# Tuning an antibody Fv against the N-terminal helix of a DUF3253 protein

The surface this antibody covers is mostly one helix near the N-terminus of a DUF3253 domain-containing protein, plus the loop after it and a spot on a neighbouring helix. Hydrophobic side chains sit among polar and charged ones along its length.

Target: MSQLIEDTILVLLSQVRDGESISPNDVAKTIDRENWQRELPKIRAVIIGLARQEKLQVLRKGKPIEPEGFKGVYRVRLPVAE

Starting Fv: VH: EVQLVESGGGLVKPGGSLKLSCTASGFTFSDYDMSWVRQTPEKRLEWVAFISHDGSETYYPDTVKGRFTISRDNAENTLYLQMSSLKSEDTAIYYCARSVLNVLMYWGLGTTLTVSS VL: DIQMTQSPSSLSASLGGRVTITCKASQDIDNRLAWYQHKPGKGPRLLIHYAKTLFPGIPSRFSGSGSGRDYSFSISNLEPEDVATYYCLQFKDGYSFGAGTKLELK

A model of the two together, with the target as the first chain:
């Protein structure tokens, strides 16, 4: 399941323009359209792990945040190059 | 580690039948859509079959439709390709490949089918 | 059906050099294009998907670009392990592969 979630995130992020983000709801609906809300906790856990590995960034209100302990609505994107 | 291992290839006469297998390990097989792709002696790659992760959808190009049947056994982590009415142009190396959103991410080692008189 | 025209059919280049391979689709494929490396006795290896996204574990000396119908793939700082045949694949409507490009070192 976590490998499928990672693969899905990677493909969905490759479909948007550089610097653009996707929501965890987009990932969830891709995996299980009918019961997607139940996928959100697993998706969040995978996203936190990927962010700790610096493979993606978690955004709130358009700004990158630390993956630890955040709450509320968020989006994800590929890391922006320095 | 993701592994896909094809087997069951061999030499078959025109008009014959053969069933290929692909055994998966290192991932949750039932999560992924699967395809068969073949490489002809001319080194061309051709897609020949698709099956969805739960087996509910299958698709084939016209070149094999009606002659090939893709199936899967998710309990045994195995993908199959049943081939019948084989022709010389079916001679190829056959690969299984797993996919997400139609991206073929990992491919097997291949098994060789030769259709010859 | 979508046809892929891949050029050139073969390349010869020096170690440390750079090569570019192109694929042209018969219609707009909206970046639904992947690049594969294939060596004898092994299965194809995904390098790049969605035209420009490196697959995990692939070195950054591989790159892809393009849009619409016209796509390019490049290898910089060529190494001996890069000797292989390279294929593009469109996945917009069914699957269609380019004819392949055989890369050799001088």
């Amino acid at each position: 399941m976590s490998q499928l979630i990672e693969d899905t995130i990677l493909v969905l992020l490759s479909q948007v323009r550089d610097g653009e983000s996707i929501s965890p709801n987009d990932v969830a609906k891709t995996i299980d359209r009918e019961n997607w809300q139940r996928e959100l906790p697993k998706i969040r856990a995978v996203i936190i792990g990927l962010a700790r590995q610096e493979k993606l960034q978690v955004l709130r209100k358009g700004k990158p945040i630390e993956p630890e302990g955040f709450k509320g609505v968020y989006r994800v994107r590929l890391p922006v190059a320095e | 580690e993701v592994q896909l291992v094809e087997s069951g290839g061999g030499l078959v006469k025109p008009g014959g039948s053969l069933k290929l297998s692909c055994t998966a390990s290192g991932f949750t097989f039932s999560d992924y859509d699967m395809s068969w792709v073949r490489q002809t002696p001319e080194k061309r790659l051709e897609w020949v079959a698709f099956i969805s992760h739960d087996g509910s959808e299958t698709y084939y190009p016209d070149t094999v439709k009606g002659r090939f049947t893709i199936s899967r056994d998710n309990a045994e982590n195995t993908l199959y390709l049943q081939m019948s009415s084989l022709k010389s142009e079916d001679t190829a190396i056959y690969y299984c490949a797993r996919s997400v959103l139609n991206v073929l991410m990992y491919w097997g080692l291949g098994t060789t089918l030769t259709v010859s008189s | 059906d979508i046809q892929m025209t891949q050029s050139p059919s073969s390349l010869s280049a020096s170690l440390g050099g750079r090569v570019t391979i192109t694929c042209k689709a018969s219609q707009d494929i909206d970046n639904r294009l992947a690049w594969y490396q294939h060596k004898p006795g092994k299965g194809p290896r995904l390098l790049i998907h969605y035209a420009k996204t490196l697959f995990p574990g692939i070195p950054s000396r591989f790159s892809g670009s393009g849009s619409g119908r016209d796509y390019s793939f490049s290898i910089s700082n060529l190494e001996p392990e890069d000797v292989a045949t390279y294929y593009c694949l469109q996945f917009k409507d069914g699957y269609s592969f380019g004819a392949g490009t055989k890369l050799e070192l001088k």

Numbering runs sequentially along each chain, without an antibody numbering scheme. All structures and binding effects here are computed, not measured. Each mutant is built on the best design so far, the parent sequence, and compared with it.

## The helix face and its flanks

We begin with heavy-chain Phe27His/Leu101Phe/Val103Trp plus light-chain Lys52Arg. Phe27 grazes target Gln3, Leu101 rests on target Val11, Leu12 and Thr30, Val103 touches target Val11, and Lys52 forms a salt bridge with target Asp18. Predicted affinity falls far below that of the parent sequence. No reliable pose emerges. Two new aromatics may crowd target Val11, but the four edits cannot be separated.

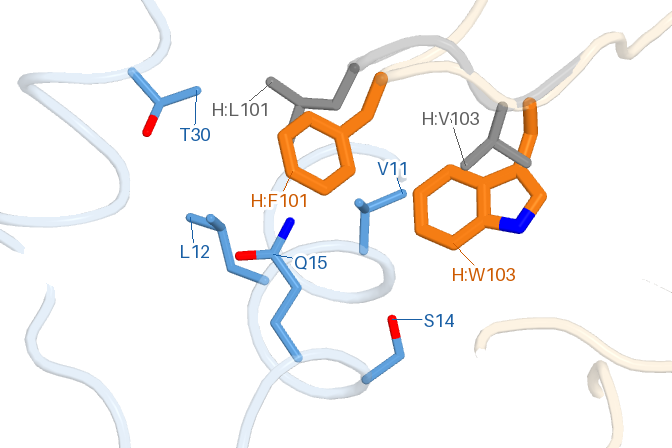
Heavy-chain Leu101Phe/Val103Trp overlaid on the parent's pose near target Val11, Leu12 and Thr30, with old side chains gray, new ones orange and target residues blue. The close-ups each come from a single predicted structure, whose polar contacts are dashed; the discussion ignores those that don't recur across predictions.

Next is heavy-chain Phe27Tyr/Arg98Trp/Leu101Ile. Besides Phe27 and Leu101, this replaces Arg98, which hydrogen-bonds to target Gln3 and forms a salt bridge with target Asp7. The computed verdict is greatly reduced binding, with no dependable placement. Tryptophan cannot pair with a carboxylate as arginine does, making it a suspect, though an unproven one.

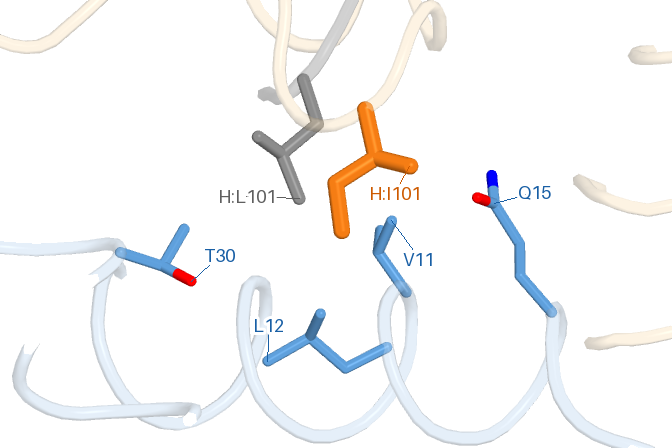
Heavy-chain Leu101Ile beside target Val11, Leu12, Gln15 and Thr30.

Light-chain Phe55Gln changes a CDR-L2 residue that just brushes target Leu10. In silico, it should lower affinity, and the pose becomes uncertain. So faint a contact hardly explains that. The ring may shield the leucine or support its own loop in a way that polar glutamine cannot.

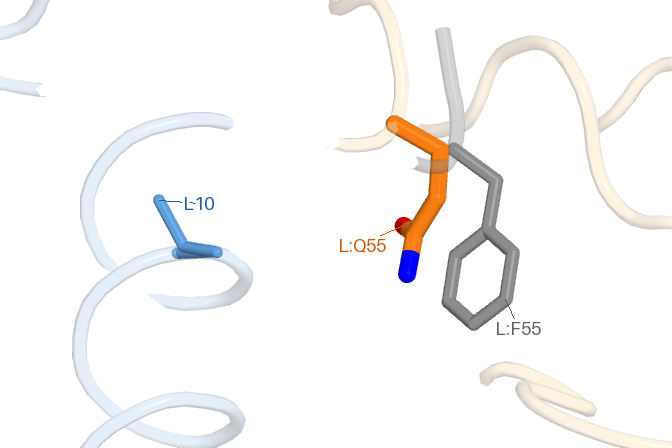
Light-chain Phe55Gln beside target Leu10.

Heavy-chain Asp31Asn swaps an acid for an amide where CDR-H1 lies against target Leu4. In the model, it seems strongly unfavorable to binding, and no convincing complex forms. The two side chains are nearly the same shape, so packing is an unlikely cause. The negative charge may matter this close to the target's N-terminus.

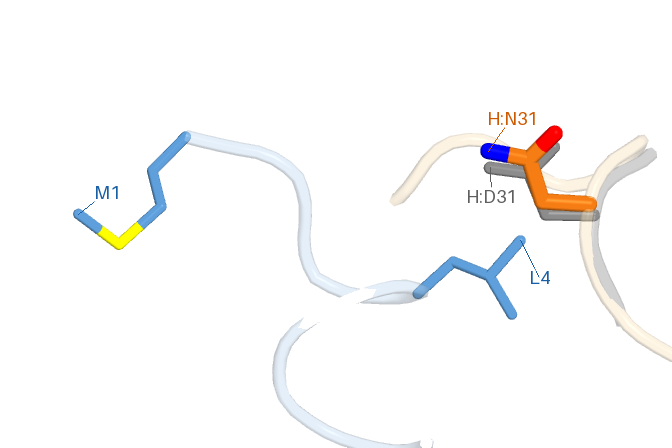
Heavy-chain Asp31Asn with target Met1 and Leu4.

Heavy-chain Phe27Trp/Arg98Met/Leu101Val/Val103Ile revisits the contacts with target Gln3, Asp7 and the patch around Val11. According to the prediction, this mutant binds far worse than the parent sequence. Its position on the target is unresolved. Methionine lacks the charge of Arg98, and valine shortens the reach of position 101, so several causes are plausible.

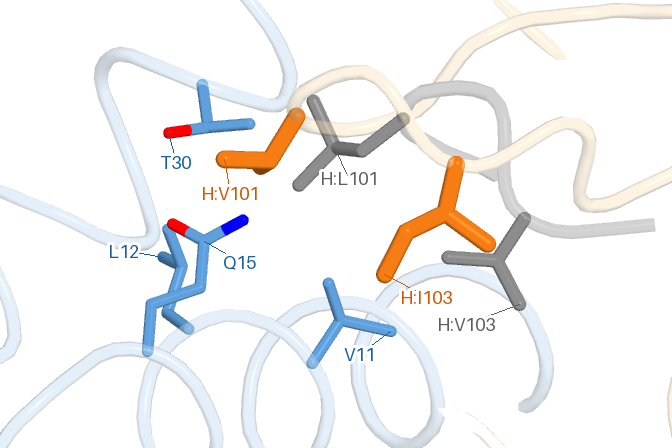
Heavy-chain Leu101Val/Val103Ile near target Val11, Leu12, Gln15 and Thr30.

Now take heavy-chain Asp31Phe/Tyr32Arg/Val103Asn with light-chain Tyr50Leu. Asp31 and Tyr32 both lean on target Leu4, and Tyr32 hydrogen-bonds to that residue's backbone and to target Asp7. Val103 touches target Val11, while Tyr50 covers target Val11, Ser14 and Gln15 and hydrogen-bonds to the glutamine. The binder ends up with much weaker predicted binding and no trustworthy pose. Chemistry changes all along the helix, so no single edit can be blamed.

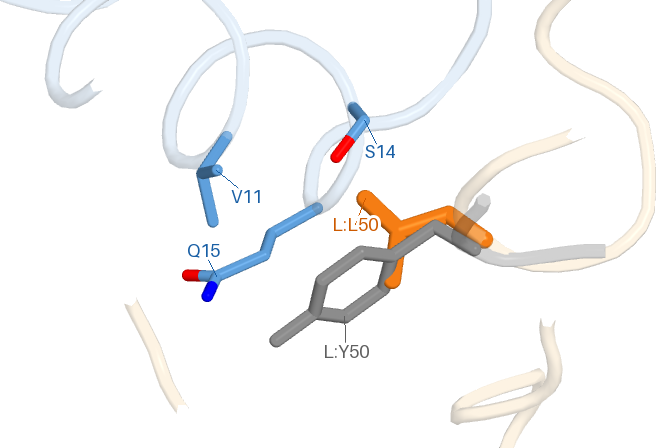
Light-chain Tyr50Leu overlaid on the parent's pose, with target Val11, Ser14 and Gln15.

Heavy-chain Leu101Phe/Met105Arg with light-chain Tyr50Asn alters Met105, which lies against target Asp7, along with the two residues flanking target Val11. Modelled affinity drops sharply relative to the parent sequence, and the Fv finds no clear placement. Arginine near an aspartate sounds attractive, but heavy-chain Arg98 already serves that acid. A second cation may crowd the site, although either accompanying edit could be responsible.

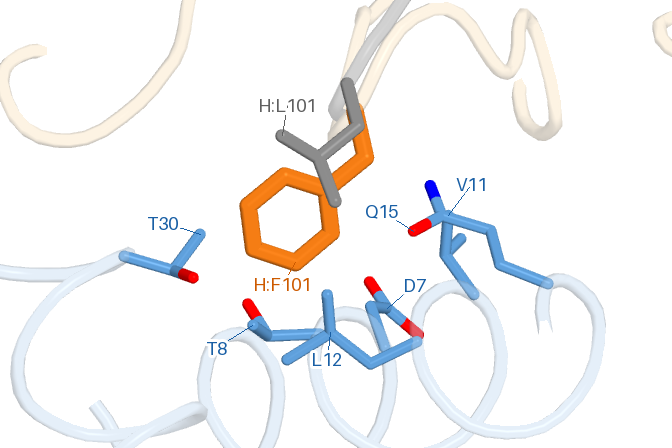
Heavy-chain Leu101Phe overlaid on the parent's pose, with target residues including Val11, Leu12 and Thr30.

## The two ends of the helix

Light-chain Tyr50Glu, on its own, replaces the ring spanning target Val11, Ser14 and Gln15. The predicted verdict is improved binding, and this mutant becomes the parent sequence. Glu50 gives up the valine but sits against target Ser14 and Gln15 and hydrogen-bonds to both. A slimmer, polar side chain probably suits this polar end of the helix. Elsewhere, light-chain Arg32 now touches target Gln15, and heavy-chain Asp31 gains a hydrogen bond to the backbone of target Met1.

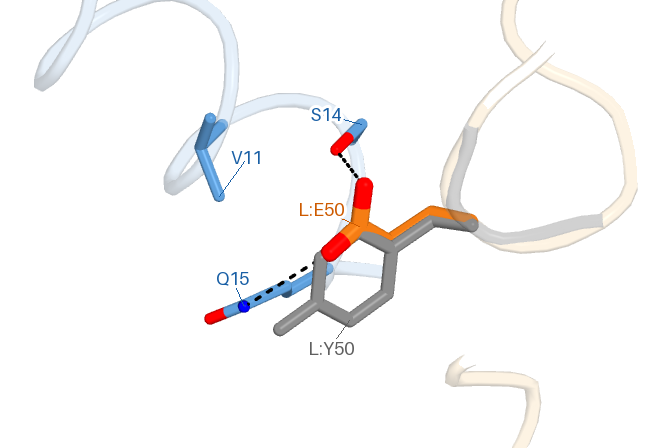
Light-chain Tyr50Glu with target Val11, Ser14 and Gln15.

Next come heavy-chain Tyr32Phe/Val103Leu and light-chain His49Ile. Tyr32 rests on target Leu4 and hydrogen-bonds to target Asp7 and the backbone of Gln3 and Leu4. Val103 touches target Val11, and framework His49 contacts target Leu10 and Val11. In silico, the combination should raise affinity, so all three edits are carried forward.

Phe32 lies on target Gln3 and Leu4 without those hydrogen bonds, Leu103 only skims target Val11, and Ile49 meets target Leu10 and Ser14. Light-chain Glu50 also loses its hydrogen bond to target Ser14. Better hydrophobic fit may outweigh the lost polar contacts, but the credit belongs to the set.

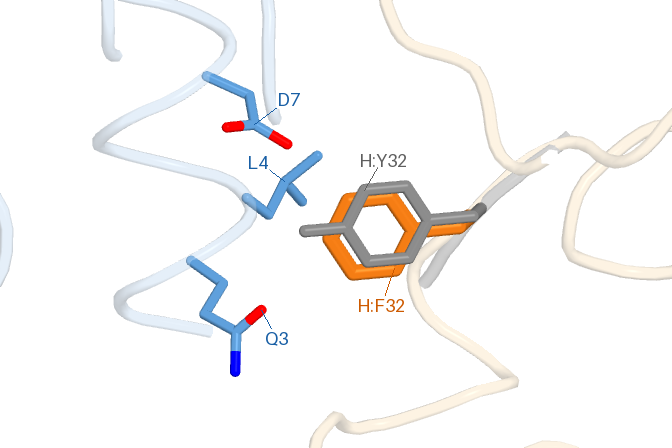
Heavy-chain Tyr32Phe with target Gln3, Leu4 and Asp7.

## CDR-H3 along the helix

Heavy-chain Arg98Lys keeps the positive charge at the residue engaging target Gln3 and Asp7. It seems, from the calculation, to be highly unfavorable to binding, and no credible pose remains. Charge alone is apparently insufficient. Arginine's longer side chain and flat guanidinium group can serve two partners at once, which lysine's single amine probably cannot manage here.

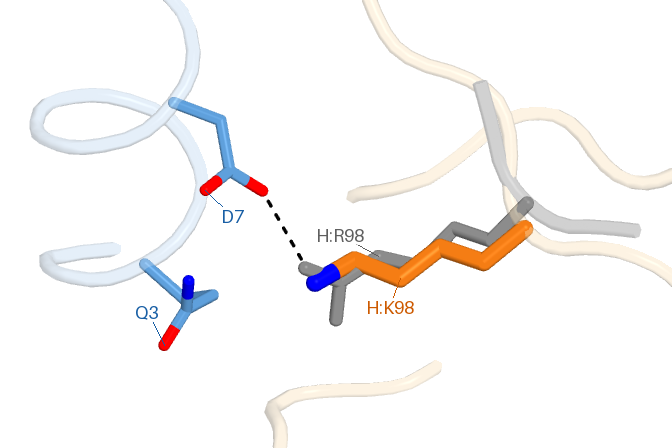
Heavy-chain Arg98Lys with target Gln3 and Asp7.

Heavy-chain Leu101Met changes the residue lying across target Val11, Leu12 and Thr30. According to the prediction, it binds better than the parent sequence, and the edit is kept. Methionine touches the same three residues, so the list of contacts does not explain the gain. Its flexible, unbranched chain may settle more comfortably between the two helices.

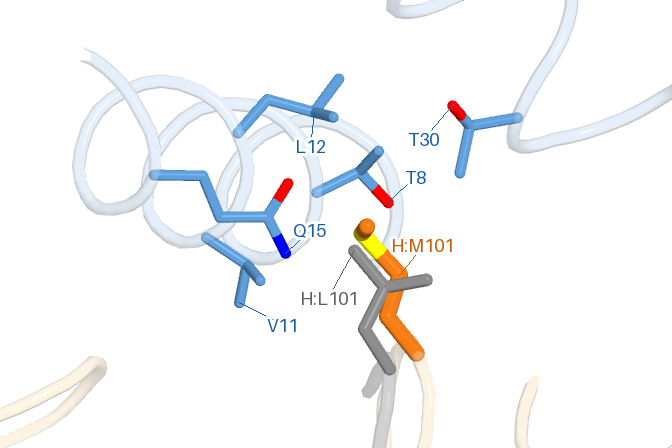
Heavy-chain Leu101Met near target Thr8, Val11, Leu12, Gln15 and Thr30.

## CDR-H1 and the target's N-terminus

Heavy-chain Gly26Thr adds a side chain to a residue whose backbone hydrogen-bonds to target Gln3. Predicted binding ends up about as good as before, and the parent sequence keeps glycine. Thr26 makes only glancing contact with the glutamine, which suggests that this peripheral hydrogen bond contributes little.

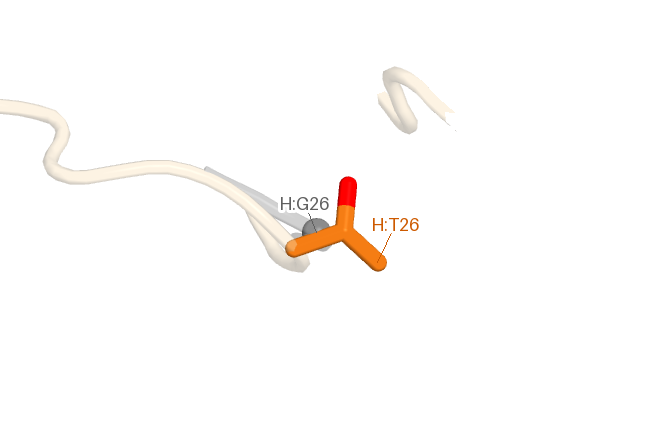
Heavy-chain Gly26Thr, with no target residue close enough to be drawn.

Heavy-chain Asp31Ile puts a hydrophobic residue where aspartate touches target Leu4 and hydrogen-bonds to the backbone of target Met1. Computed affinity is far lower than for the parent sequence, with no settled pose. Isoleucine might look like a natural neighbour for leucine, but its side chain has neither a charge nor a hydrogen-bond acceptor, and that probably matters more.

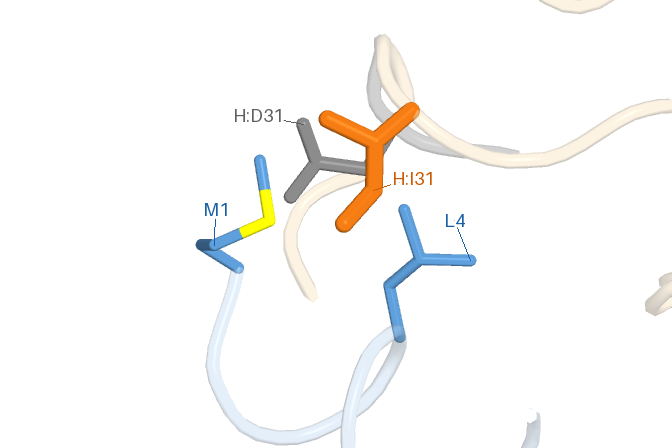
Heavy-chain Asp31Ile overlaid on the parent's pose, with target Met1 and Leu4.

Heavy-chain Asp31Pro replaces the same aspartate, next to target Met1 and Leu4, with a rigid ring. The model's verdict is severely reduced binding. Pro31 still contacts target Leu4, and light-chain Lys52 regains its salt bridge to target Asp18, but the hydrogen bond to target Met1 is gone. Taken with asparagine and isoleucine, this suggests that the carboxylate is what counts, though proline may also strain the loop.

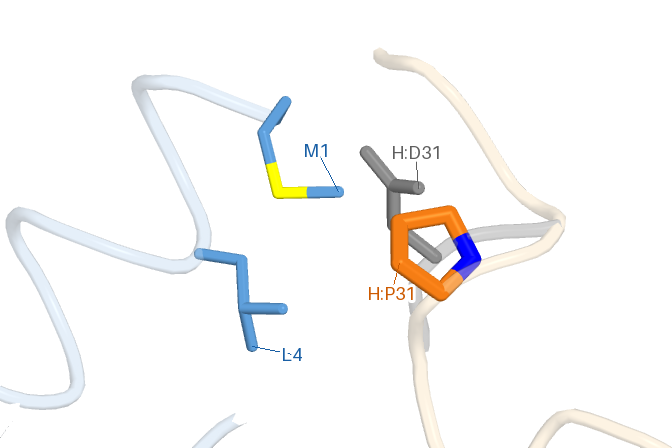
Heavy-chain Asp31Pro with target Met1 and Leu4.

## Around CDR-L2 and the CDR-H1 ring

Heavy-chain Asp31Asn/Val100Asp comes with light-chain Glu50Arg/Thr53Glu. Asp31 meets target Met1 and Leu4, Val100 rests on target Asp7 and Thr8, Glu50 lies against target Ser14 and Gln15 with a hydrogen bond to the latter, and Thr53 touches target Ser14. In silico, these edits should lower affinity drastically, and no firm pose is found. Asp31Asn was already damaging alone in an earlier background, and the new Asp100 could repel target Asp7. We learn little about the light-chain edits.

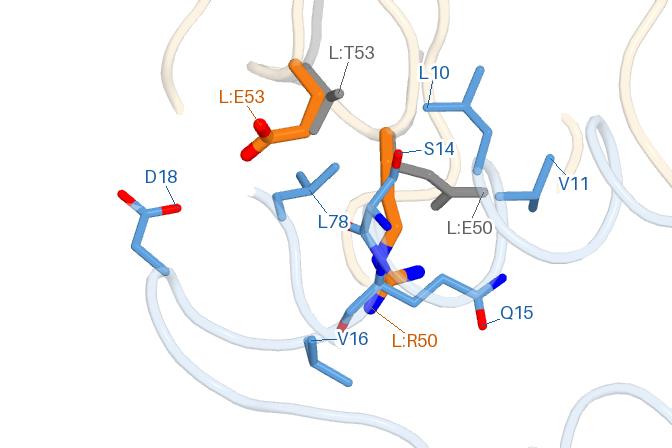
Light-chain Glu50Arg/Thr53Glu overlaid on the parent's pose, with target residues including Ser14, Gln15 and Asp18.

Heavy-chain Glu57Arg/Asn102Asp is combined with light-chain Lys52Arg/Thr53Ser. Neither heavy-chain residue has a lasting target contact, Lys52 now scarcely reaches target Asp18, and Thr53 sits on target Ser14. The set seems favorable to binding in the model, and all four edits join the parent sequence.

Arg52 forms a salt bridge with target Asp18 and a hydrogen bond to the backbone of target Val16. Ser53 stays against target Ser14 and adds a hydrogen bond to it, while light-chain Glu50 loses its bond to target Gln15. The new heavy-chain residues still make no steady contact. A firmer hold on the loop after the helix is the likely explanation, though no edit is tested alone.

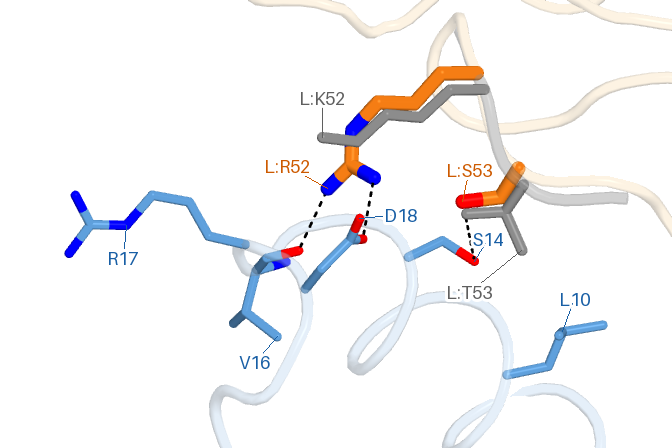
Light-chain Lys52Arg/Thr53Ser with target Leu10, Ser14, Val16, Arg17 and Asp18.

Heavy-chain Phe32Ile exchanges the ring lying on target Gln3 and Leu4 for a branched aliphatic group. According to the prediction, this mutant binds much worse than the parent sequence, and its pose is unreliable. Since both tyrosine and phenylalanine support a modelled complex, the position probably needs a broad, flat ring, and hydrophobicity alone is not enough.

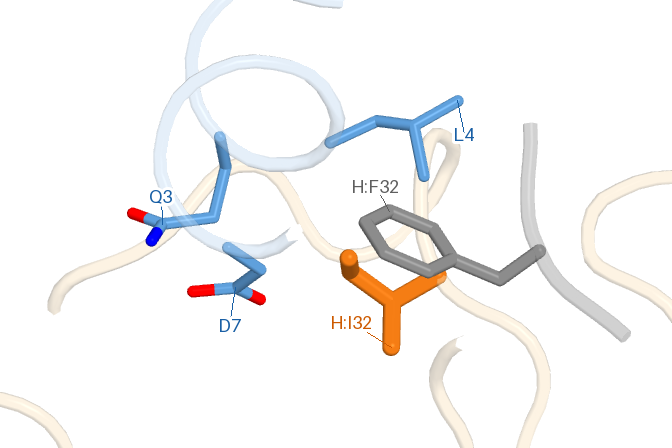
Heavy-chain Phe32Ile with target Gln3, Leu4 and Asp7.

Light-chain Glu50Trp puts a large aromatic where glutamate lies against target Ser14 and Gln15. The binder ends up with far poorer predicted binding. Trp50 touches the same two residues, and light-chain Ser53 gains a hydrogen bond to the backbone of target Ser14. However, light-chain Arg52 loses its salt bridge to target Asp18, light-chain Ile49 leaves target Leu10, and heavy-chain Val100 leaves target Thr8. The bulky indole probably shifts the Fv on the helix, consistent with the earlier preference for glutamate over tyrosine.

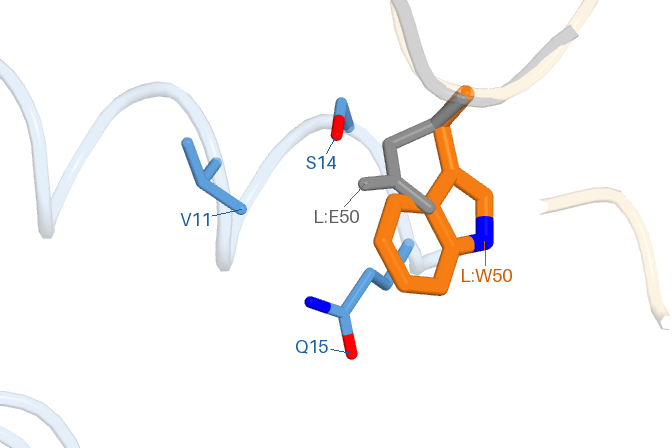
Light-chain Glu50Trp with target Val11, Ser14 and Gln15.

## The whole interface

The best design carries heavy-chain Tyr32Phe/Glu57Arg/Leu101Met/Asn102Asp/Val103Leu and light-chain His49Ile/Tyr50Glu/Lys52Arg/Thr53Ser. It is predicted to bind far better than the starting Fv, with a confidently modelled interface.

Best design: VH: EVQLVESGGGLVKPGGSLKLSCTASGFTFSDFDMSWVRQTPEKRLEWVAFISHDGSRTYYPDTVKGRFTISRDNAENTLYLQMSSLKSEDTAIYYCARSVMDLLMYWGLGTTLTVSS VL: DIQMTQSPSSLSASLGGRVTITCKASQDIDNRLAWYQHKPGKGPRLLIIEARSLFPGIPSRFSGSGSGRDYSFSISNLEPEDVATYYCLQFKDGYSFGAGTKLELK

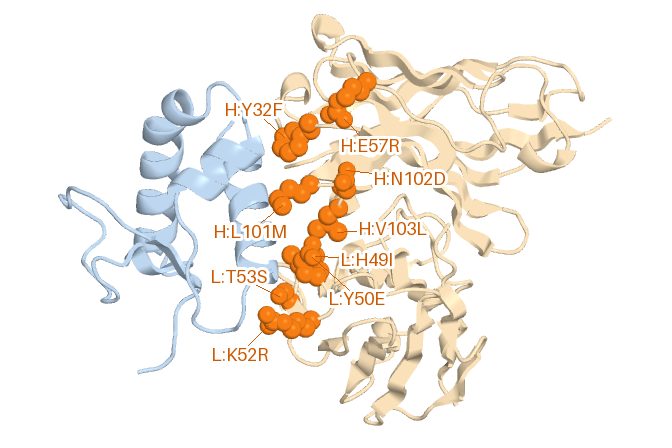
The whole complex, with the target pale blue, the binder pale orange and side chains that differ from the start as orange spheres.

At the start of the helix, the predictions favor heavy-chain Asp31 beside target Met1, an aromatic ring at heavy-chain 32 over target Gln3 and Leu4, and heavy-chain Arg98 linking target Gln3 and Asp7. In the middle, they favor nonpolar side chains: heavy-chain Val100 and Met105 around target Asp7, flexible heavy-chain Met101 on target Val11, Leu12 and Thr30, and light-chain Ile49, Phe55 and Pro56 around target Leu10.

At the far end, they favor polar partners: light-chain Glu50 against target Ser14 and Gln15, Ser53 bonding to target Ser14, and Arg52 reaching target Val16 and Asp18. Support for light-chain Ile49, Arg52 and Ser53 comes only from combined edits, and heavy-chain Val100 and Met105 are never changed alone.

The predictions argue against bulky rings at light-chain 50, glutamine at light-chain 55 and isoleucine at heavy-chain 32. They also argue against replacing heavy-chain Asp31 or Arg98, where even asparagine and lysine, respectively, carry a large computed cost.